The target is a dinitrogenase iron-molybdenum cofactor biosynthesis domain-containing protein from unclassified Candidatus Aminicenantes.

Target sequence: MRICFPTETAEGLRATLYGHFGSAPFFTLADTDTDLVEVRDNRGRVHAHGACHPVGALDGLGVQAVVCGGMGLRALERLEEAGIEVYRSAATTVEEALREIQDKKAERLTAEGACAQHKACR

Starting nanobody, numbered sequentially along the chain: QVQLVESGGGLVQPRGSLRLSCAASGFTFSRYSMSWYRQAPGKEREMVSTILGTSNYKNYSDSVKGRFTISRDNAKNTVYLHMNSLKPEDTAVYYCNAQTISSDPWGQGTQVTVSS

Structure prediction before any mutation:
């Protein structure tokens, strides 16, 4: 299972979770089938000429779940339409959030929990 | 399975230079971040530098910034650590690593000794 975490840094499992999916400078991808962690640099995509498609940043990466502190309703809808499960976590690091998912303690992010006010690419 | 083999360590005088190499196999090398760590006697292993697989992003610990340079050659499945201006406090066993969830694929490392 490939799980995507928006992160402030490129530190892998130790990286601090970024509060909002669409504007994260990095995505950290944990693959529970291969045991490998991949870090993708998203900084250029965030600054690309005011046009950003945060769900599109995951294209071709085979992501099956996203774990974040928050995201906009439109991003949530697009991820769910793509068959990607979205979880909310208050964890500080990827490692902590991954443990919550593996222990089945993480809760699905619902439309009620999604940010009602959409910020740029969030 | 991930396999990592470090080389290029040795004894060097202060202000000297060394280049460490890490040969990697068992995974799609070009996609994944590679890191160098070091462990001095009696201390915990610490991160030295990280390089991403899919961008030119590189990161360094404060203790080595400006002195060490990380690089990779994806055609050779190899990551390098170019160490300049070496100090006695750089004496340690150096390890390369790929980020994993649980398997912890450490090699034997390569010893770097900077004479005092």
């Amino acid at each position: 299972m490939r799980i995507c975490f928006p992160t402030e840094t490129a530190e892998g499992l130790r990286a601090t979770l970024y509060g909002h999916f669409g504007s994260a400078p990095f995505f950290t991808l944990a693959d529970t089938d291969t045991d490998l962690v991949e870090v993708r640099d998203n900084r250029g995509r965030v600054h690309a000429h005011g046009a950003c498609h945060p769900v599109g940043a995951l294209d071709g990466l085979g992501v099956q779940a996203v774990v974040c502190g928050g995201m906009g309703l439109r991003a949530l809808e697009r991820l769910e339409e793509a068959g990607i499960e979205v979880y909310r976590s208050a964890a500080t690091t990827v490692e902590e959030a991954l443990r919550e998912i593996q222990d089945k303690k993480a809760e699905r992010l619902t439309a009620e929990g999604a940010c009602a006010q959409h910020k740029a690419c969030r | 399975q991930v396999q990592l083999v470090e080389s290029g360590g040795g004894l060097v005088q202060p202000r000297g230079s060394l280049r460490l190499s890490c040969a990697a196999s068992g995974f799609t090398f070009s996609r994944y971040s590679m890191s160098w760590y070091r462990q001095a006697p009696g201390k915990e292993r610490e991160m030295v530098s990280t390089i991403l697989g899919t961008s030119n992003y590189k990161n360094y610990s404060d203790s080595v910034k400006g002195r060490f340079t990380i690089s990779r050659d994806n055609a050779k499945n190899t990551v390098y650590l170019h160490m300049n201006s070496l100090k006695p406090e750089d004496t340690a066993v150096y390890y390369c690593n790929a980020q994993t969830i649980s398997s912890d694929p450490w090699g034997q490392g390569t010893q770097v000794t900077v004479s005092s």

All structures and binding outcomes described here are computed predictions, not laboratory measurements.

Round 1 makes p.Thr100Lys in CDR3. The variant is predicted to bind neither better nor worse than the starting design, which remains the baseline. Threonine rests against target Asp35, whereas lysine forms a salt bridge with it. Meanwhile, binder Tyr32 and Thr54 lose packing on the target strand spanning Val37 to Arg40, which may offset the new charge pair.

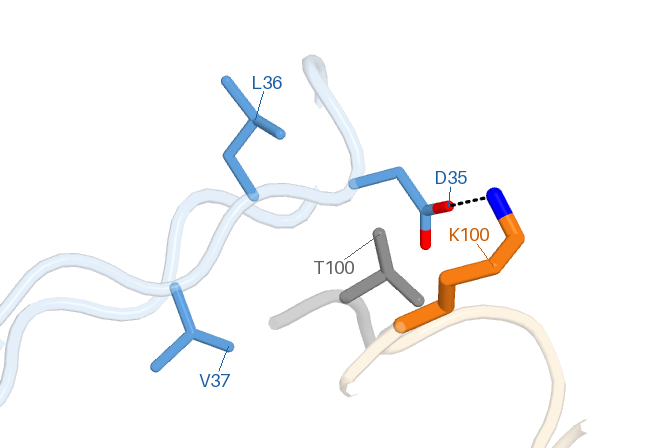
The p.Thr100Lys mutation beside target Asp35, Leu36 and Val37, with the old side chain gray, the new one orange and target residues blue. These views use one predicted model apiece and draw its polar contacts as dashes; only those that persist from model to model count as bonds in the text.

Round 2 introduces p.Tyr32Asn in CDR1. Compared with the baseline, this binder shows essentially no change in predicted affinity. The tyrosine ring covers target Leu36, Val37 and Glu38, while the smaller asparagine only grazes the first two. Hydrogen bonds rearrange elsewhere, and new ones to target Glu11 and Arg14 may compensate. Tyr32 stays.

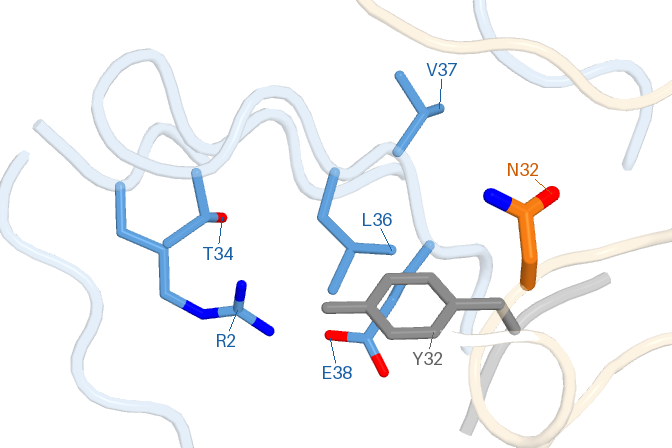
The p.Tyr32Asn mutation beside target Leu36, Val37 and Glu38.

In round 3, p.Ser102Gly in CDR3 is predicted to be very harmful to binding. Serine hydrogen-bonds to target Asp35 through both its side chain and its backbone. Glycine removes the hydroxyl and may loosen the loop, but the variant cannot be placed reliably on the target, so its contacts are unknown. Ser102 is retained.

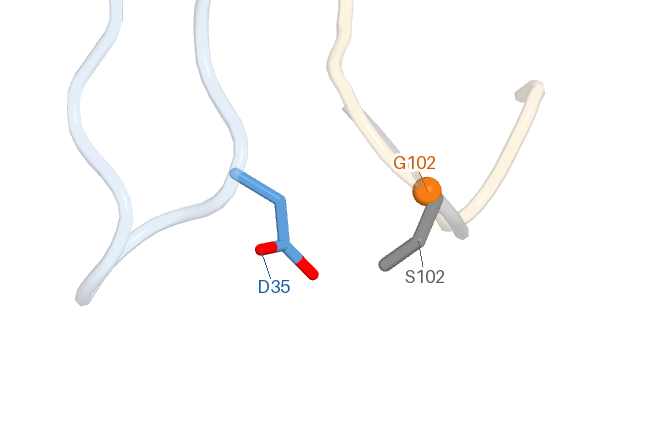
The p.Ser102Gly mutation beside target Asp35.

Round 4 tests p.Thr100His, and the modelled variant looks like a worse binder than the baseline. Histidine replaces packing against target Asp35 with a hydrogen bond, while binder Tyr32 and Thr54 lose contacts. Lysine causes the same losses without a net penalty, so these alone do not explain the result. Thr100 stays.

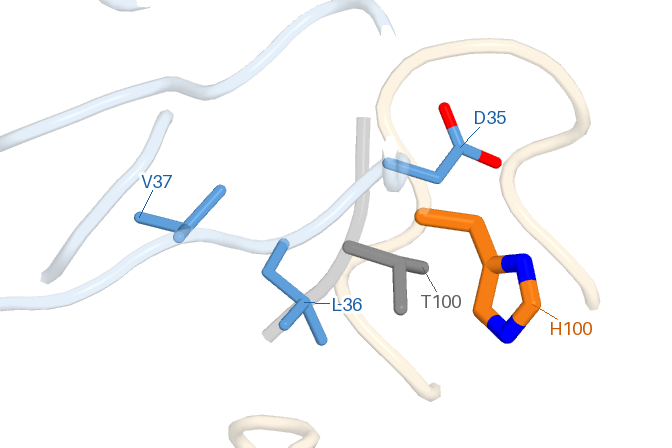
The p.Thr100His mutation beside target Asp35, Leu36 and Val37.

Round 5 combines p.Phe27Glu + p.Arg31Leu + p.Thr54Val across CDR1 and CDR2. This binder shows a loss of predicted affinity against the baseline. Glu27 gives up the phenylalanine's packing on target Leu36, Leu31 touches that leucine but forfeits the salt bridge to target Glu38, and position 54 moves from target Arg40 to Glu38. The whole binder also shifts, so no single mutation can be blamed. None is kept.

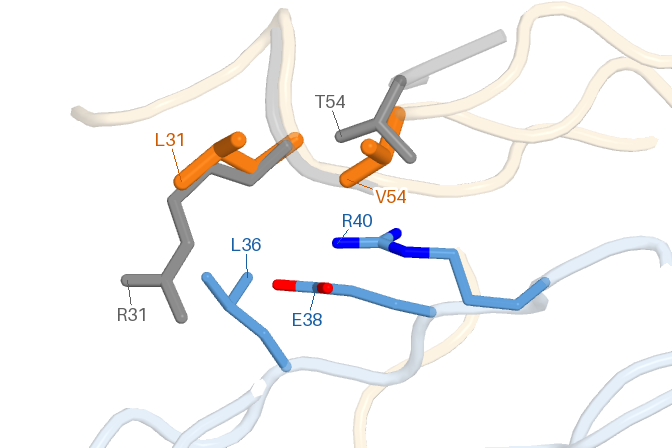
The p.Arg31Leu + p.Thr54Val mutations near target Leu36, Glu38 and Arg40, with the old binder superimposed on the new pose.

In round 6, p.Thr54Ser in CDR2 is predicted to be inconsequential for binding. Serine preserves the packing on target Arg40 and adds a hydrogen bond to the backbone of target Val39. Such a bond may gain little because it replaces bonds to water. The baseline is unchanged.

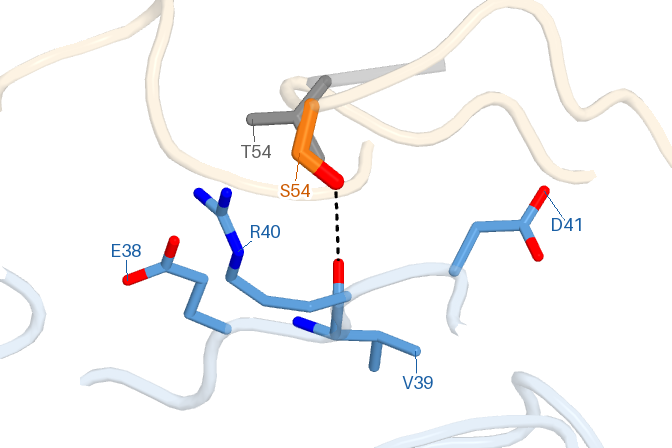
The p.Thr54Ser mutation beside target Glu38 through Asp41.

Round 7 makes p.Ile101Gly in CDR3, and the variant is predicted to be a far worse binder than the baseline. Isoleucine nestles against target Ala30, Thr32, Asp35 and Leu98, and its backbone pairs with that of Asp35. With glycine, no dependable binding arrangement emerges, suggesting that the branched hydrophobic side chain anchors the loop. Ile101 is retained.

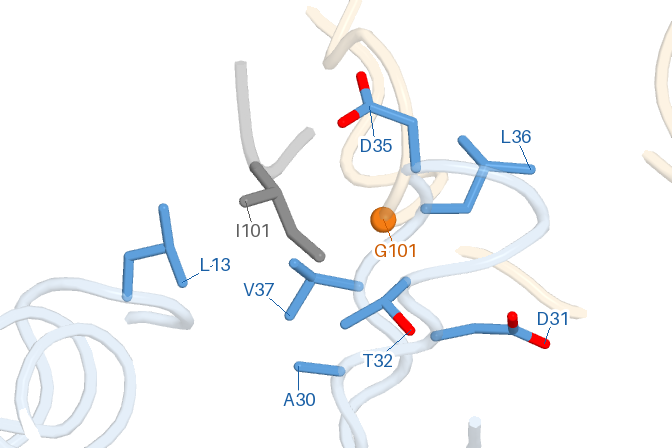
The p.Ile101Gly variant superimposed on the earlier pose, near target Leu13, Ala30, Thr32 and Asp35.

Round 8 introduces p.Gln99Met in CDR3. Compared with the baseline, this binder shows a gain in predicted affinity. Methionine keeps the glutamine's packing and backbone hydrogen bond with target Val37, and also reaches target Glu11, Gly12 and Val39. A flexible nonpolar chain probably suits the surface formed by these valines better than a polar amide does. The variant becomes the baseline.

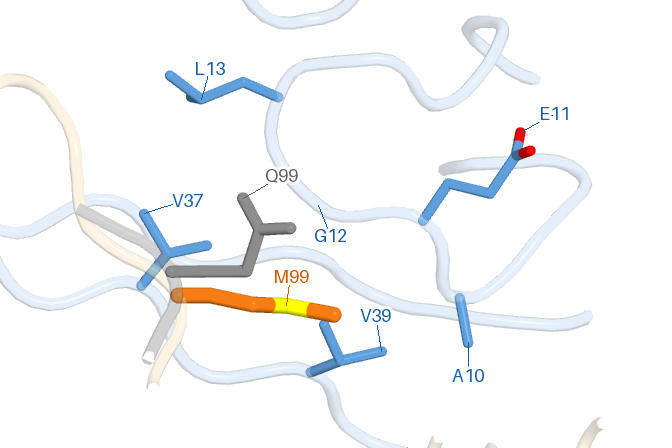
The p.Gln99Met mutation among target Glu11, Gly12, Val37 and Val39.

In round 9, p.Leu52Tyr in CDR2 is predicted to harm binding severely. Leucine fits against target Phe26, Val39 and Asp41, whereas tyrosine touches Ala10 and Val39. Binder Tyr32 and Met99 also lose packing along the target strand, suggesting that the larger ring disturbs the fit beyond its own site. Leu52 stays.

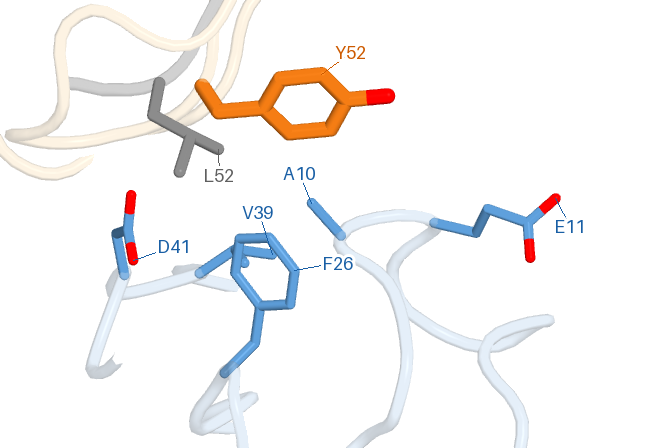
The p.Leu52Tyr mutation among target Ala10, Phe26, Val39 and Asp41.

Round 10 tests p.Thr54Leu, and the modelled variant looks like a weaker binder than the baseline. Threonine here only brushes target Val39 and Arg40, and leucine makes equally faint contact with Glu38 and Arg40. Binder Leu52, Met99 and Ser103 lose contacts, so the added bulk appears to disrupt the interface without contributing to it. The mutation is dropped.

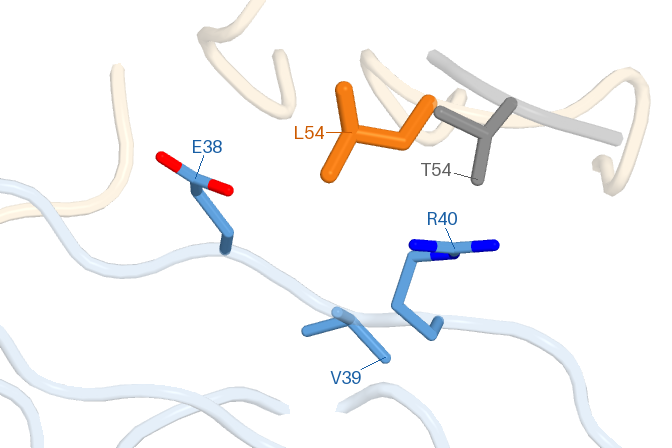
The p.Thr54Leu mutation beside target Glu38, Val39 and Arg40.

Round 11 makes p.Asn56Asp in CDR2. This binder shows higher predicted affinity than the baseline. Asparagine has no persistent target contact, and aspartate lies near target Asp41, a like charge that would ordinarily repel it. Longer-range attraction to target Arg43 is conceivable, but the contacts do not explain the gain. Asp56 joins Met99 in the baseline.

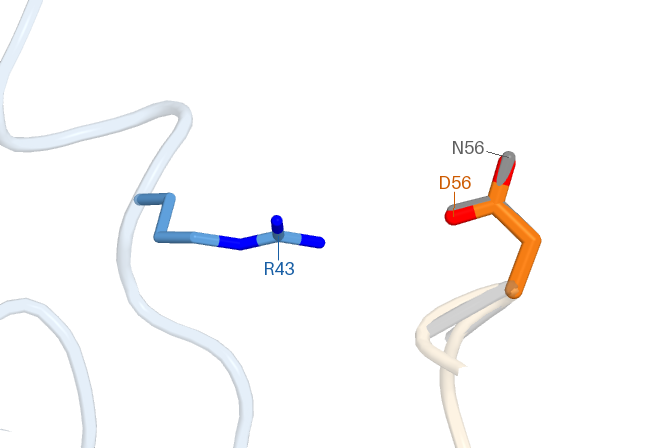
The p.Asn56Asp mutation near target Arg43.

In round 12, p.Met99Leu is predicted to be harmful to binding. Leucine keeps the backbone hydrogen bond to target Val37 and the packing on Gly12 and Val37, but no longer reaches target Glu11 or Val39. Both side chains are hydrophobic, so methionine's longer, unbranched shape seems to matter. Met99 is retained.

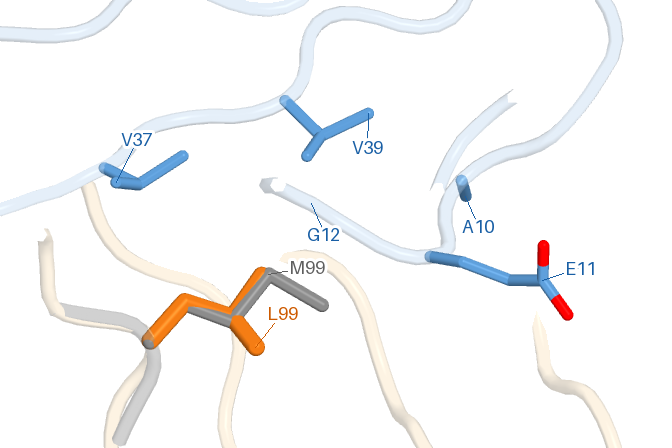
The p.Met99Leu mutation among target Glu11, Gly12, Val37 and Val39.

Round 13 applies p.Thr54Ser to the current baseline, and the modelled variant looks neither better nor worse as a binder. Serine still lies against target Arg40 and now hydrogen-bonds to the target backbone at both Val39 and Asp41. The extra polar contacts again bring no clear advantage, and the baseline stands.

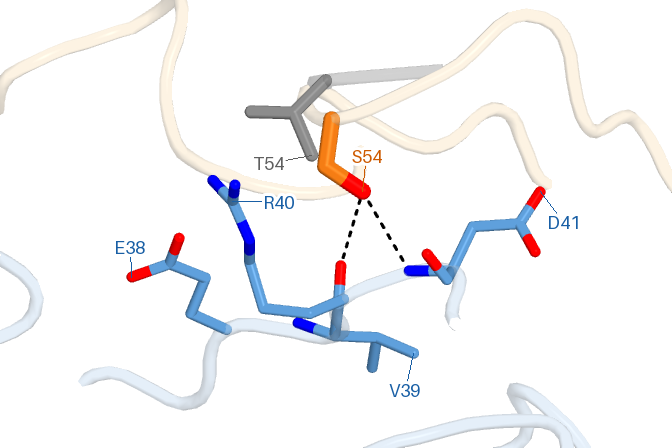
The p.Thr54Ser mutation beside target Val39, Arg40 and Asp41.

Round 14 introduces p.Tyr57Asn in CDR2. Relative to the baseline, this binder shows a large loss of predicted affinity. The tyrosine ring sits against target Ala10, Phe26 and Arg43, while asparagine finds no lasting contact. The binder shifts, and its Tyr32 loses target Val37 and Glu38. A small amide apparently cannot replace the ring's broad packing surface, and Tyr57 stays.

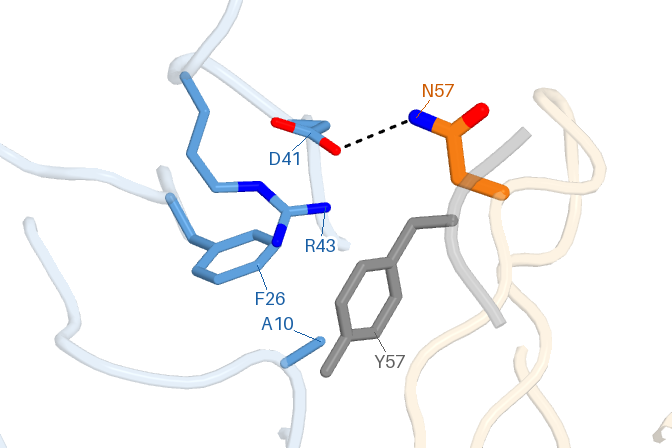
The p.Tyr57Asn mutation near target Ala10, Phe26 and Arg43.

In round 15, p.Arg31Tyr in CDR1 is predicted to be detrimental to binding. Arginine lies along target Glu38 and forms a salt bridge with it, whereas neutral tyrosine scarcely reaches it. The charge pair seems to outweigh any repulsion between binder Arg31 and the nearby target Arg2. Arg31 is retained.

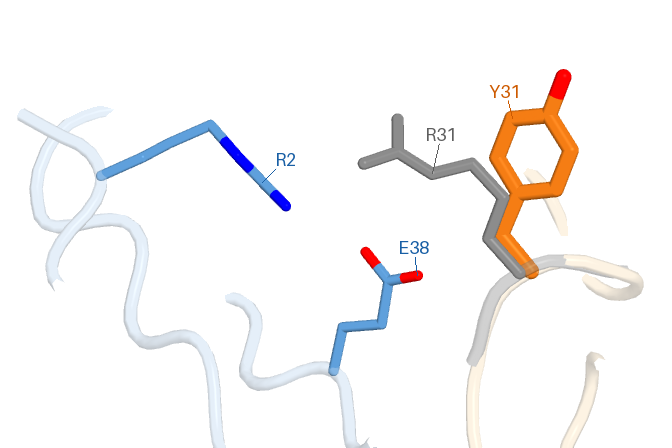
The p.Arg31Tyr mutation near target Arg2 and Glu38.

Round 16 tests p.Ser103Asp in CDR3, and the variant is predicted to bind about as well as the baseline. Serine's side-chain and backbone hydrogen bonds to target Asp35 disappear, and aspartate makes no stable contact in their place. These bonds therefore appear dispensable. The baseline is unchanged.

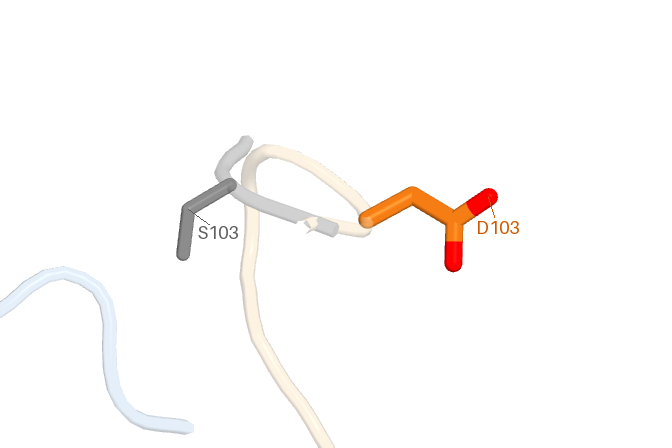
The p.Ser103Asp mutation, with the old binder superimposed on the new pose and no target residue close enough to draw.

Round 17 combines p.Ser33Ala + p.Thr54Ser + p.Ser103Gly, one in each CDR. Compared with the baseline, this binder shows a gain in predicted affinity. Ala33 gives up a faint contact with target Val39, and Ser54 again bonds to the target backbone at Val39 and Asp41. Gly103 loses the serine's bonds to target Asp35, while the backbone of binder Ile101 gains one to that residue. Binder Leu52 loses contact with target Asp41. Since p.Thr54Ser alone is neutral, the gain presumably involves the other mutations or their combination, but none can be credited individually. All three enter the baseline.

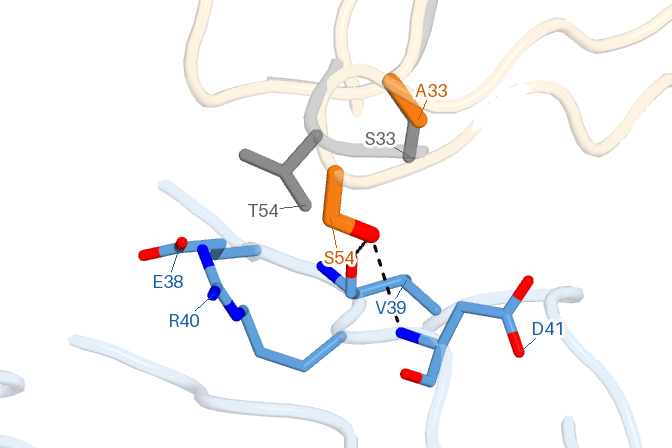
The p.Ser33Ala + p.Thr54Ser mutations near target Glu38 through Asp41.

In round 18, p.Tyr57Phe is predicted to make no real difference to binding. Phenylalanine preserves the packing on target Ala10, Phe26 and Arg43. Together with the asparagine result, this suggests that the ring matters and the hydroxyl adds little. The baseline keeps Tyr57.

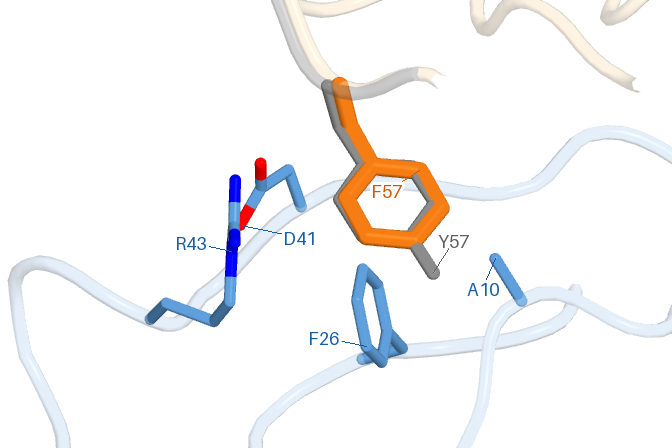
The p.Tyr57Phe mutation near target Ala10, Phe26 and Arg43.

The best design overall comes from round 17 and carries p.Ser33Ala + p.Thr54Ser + p.Asn56Asp + p.Gln99Met + p.Ser103Gly. It is predicted to bind far better than the starting nanobody, and its interface is modelled with confidence.

Final sequence: QVQLVESGGGLVQPRGSLRLSCAASGFTFSRYAMSWYRQAPGKEREMVSTILGSSDYKNYSDSVKGRFTISRDNAKNTVYLHMNSLKPEDTAVYYCNAMTISGDPWGQGTQVTVSS

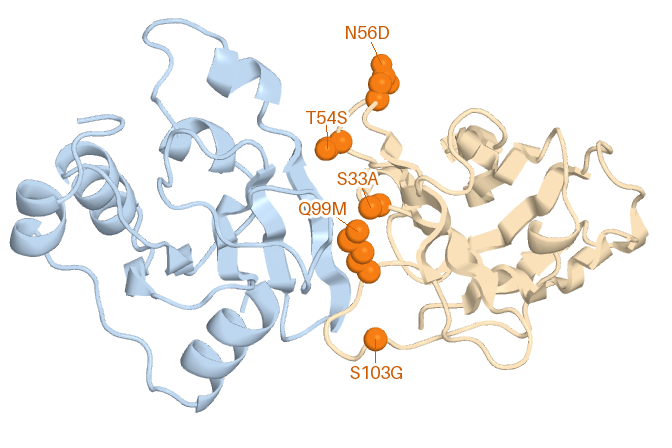
The whole final complex, with the target pale blue, the binder pale orange and side chains that differ from the start as orange spheres.

The predictions favor a binder that follows the target strand from Asp35 to Asp41 and packs against the surfaces beside it. In CDR3, they favor a long, flexible, nonpolar Met99 over target Val37 and Val39, a hydrophobic Ile101 against target Ala30 and Leu98, and Ser102 hydrogen-bonded to target Asp35. In CDR2, they favor leucine at 52, a small hydroxyl-bearing residue at 54 and an aromatic ring at 57 against target Phe26, along with aspartate at 56 for reasons that remain unclear. In CDR1, they favor Arg31 paired with target Glu38, while binder positions 32 and 103 tolerate the replacements tried.

The binder changes to avoid, on these predictions, are glycine at 101 or 102, greater bulk at 52 or 54, leucine at 99, histidine at 100, and loss of the ring at 57 or the positive charge at 31. An added hydrogen bond or salt bridge does not by itself ensure higher predicted affinity, particularly when existing packing is lost with it.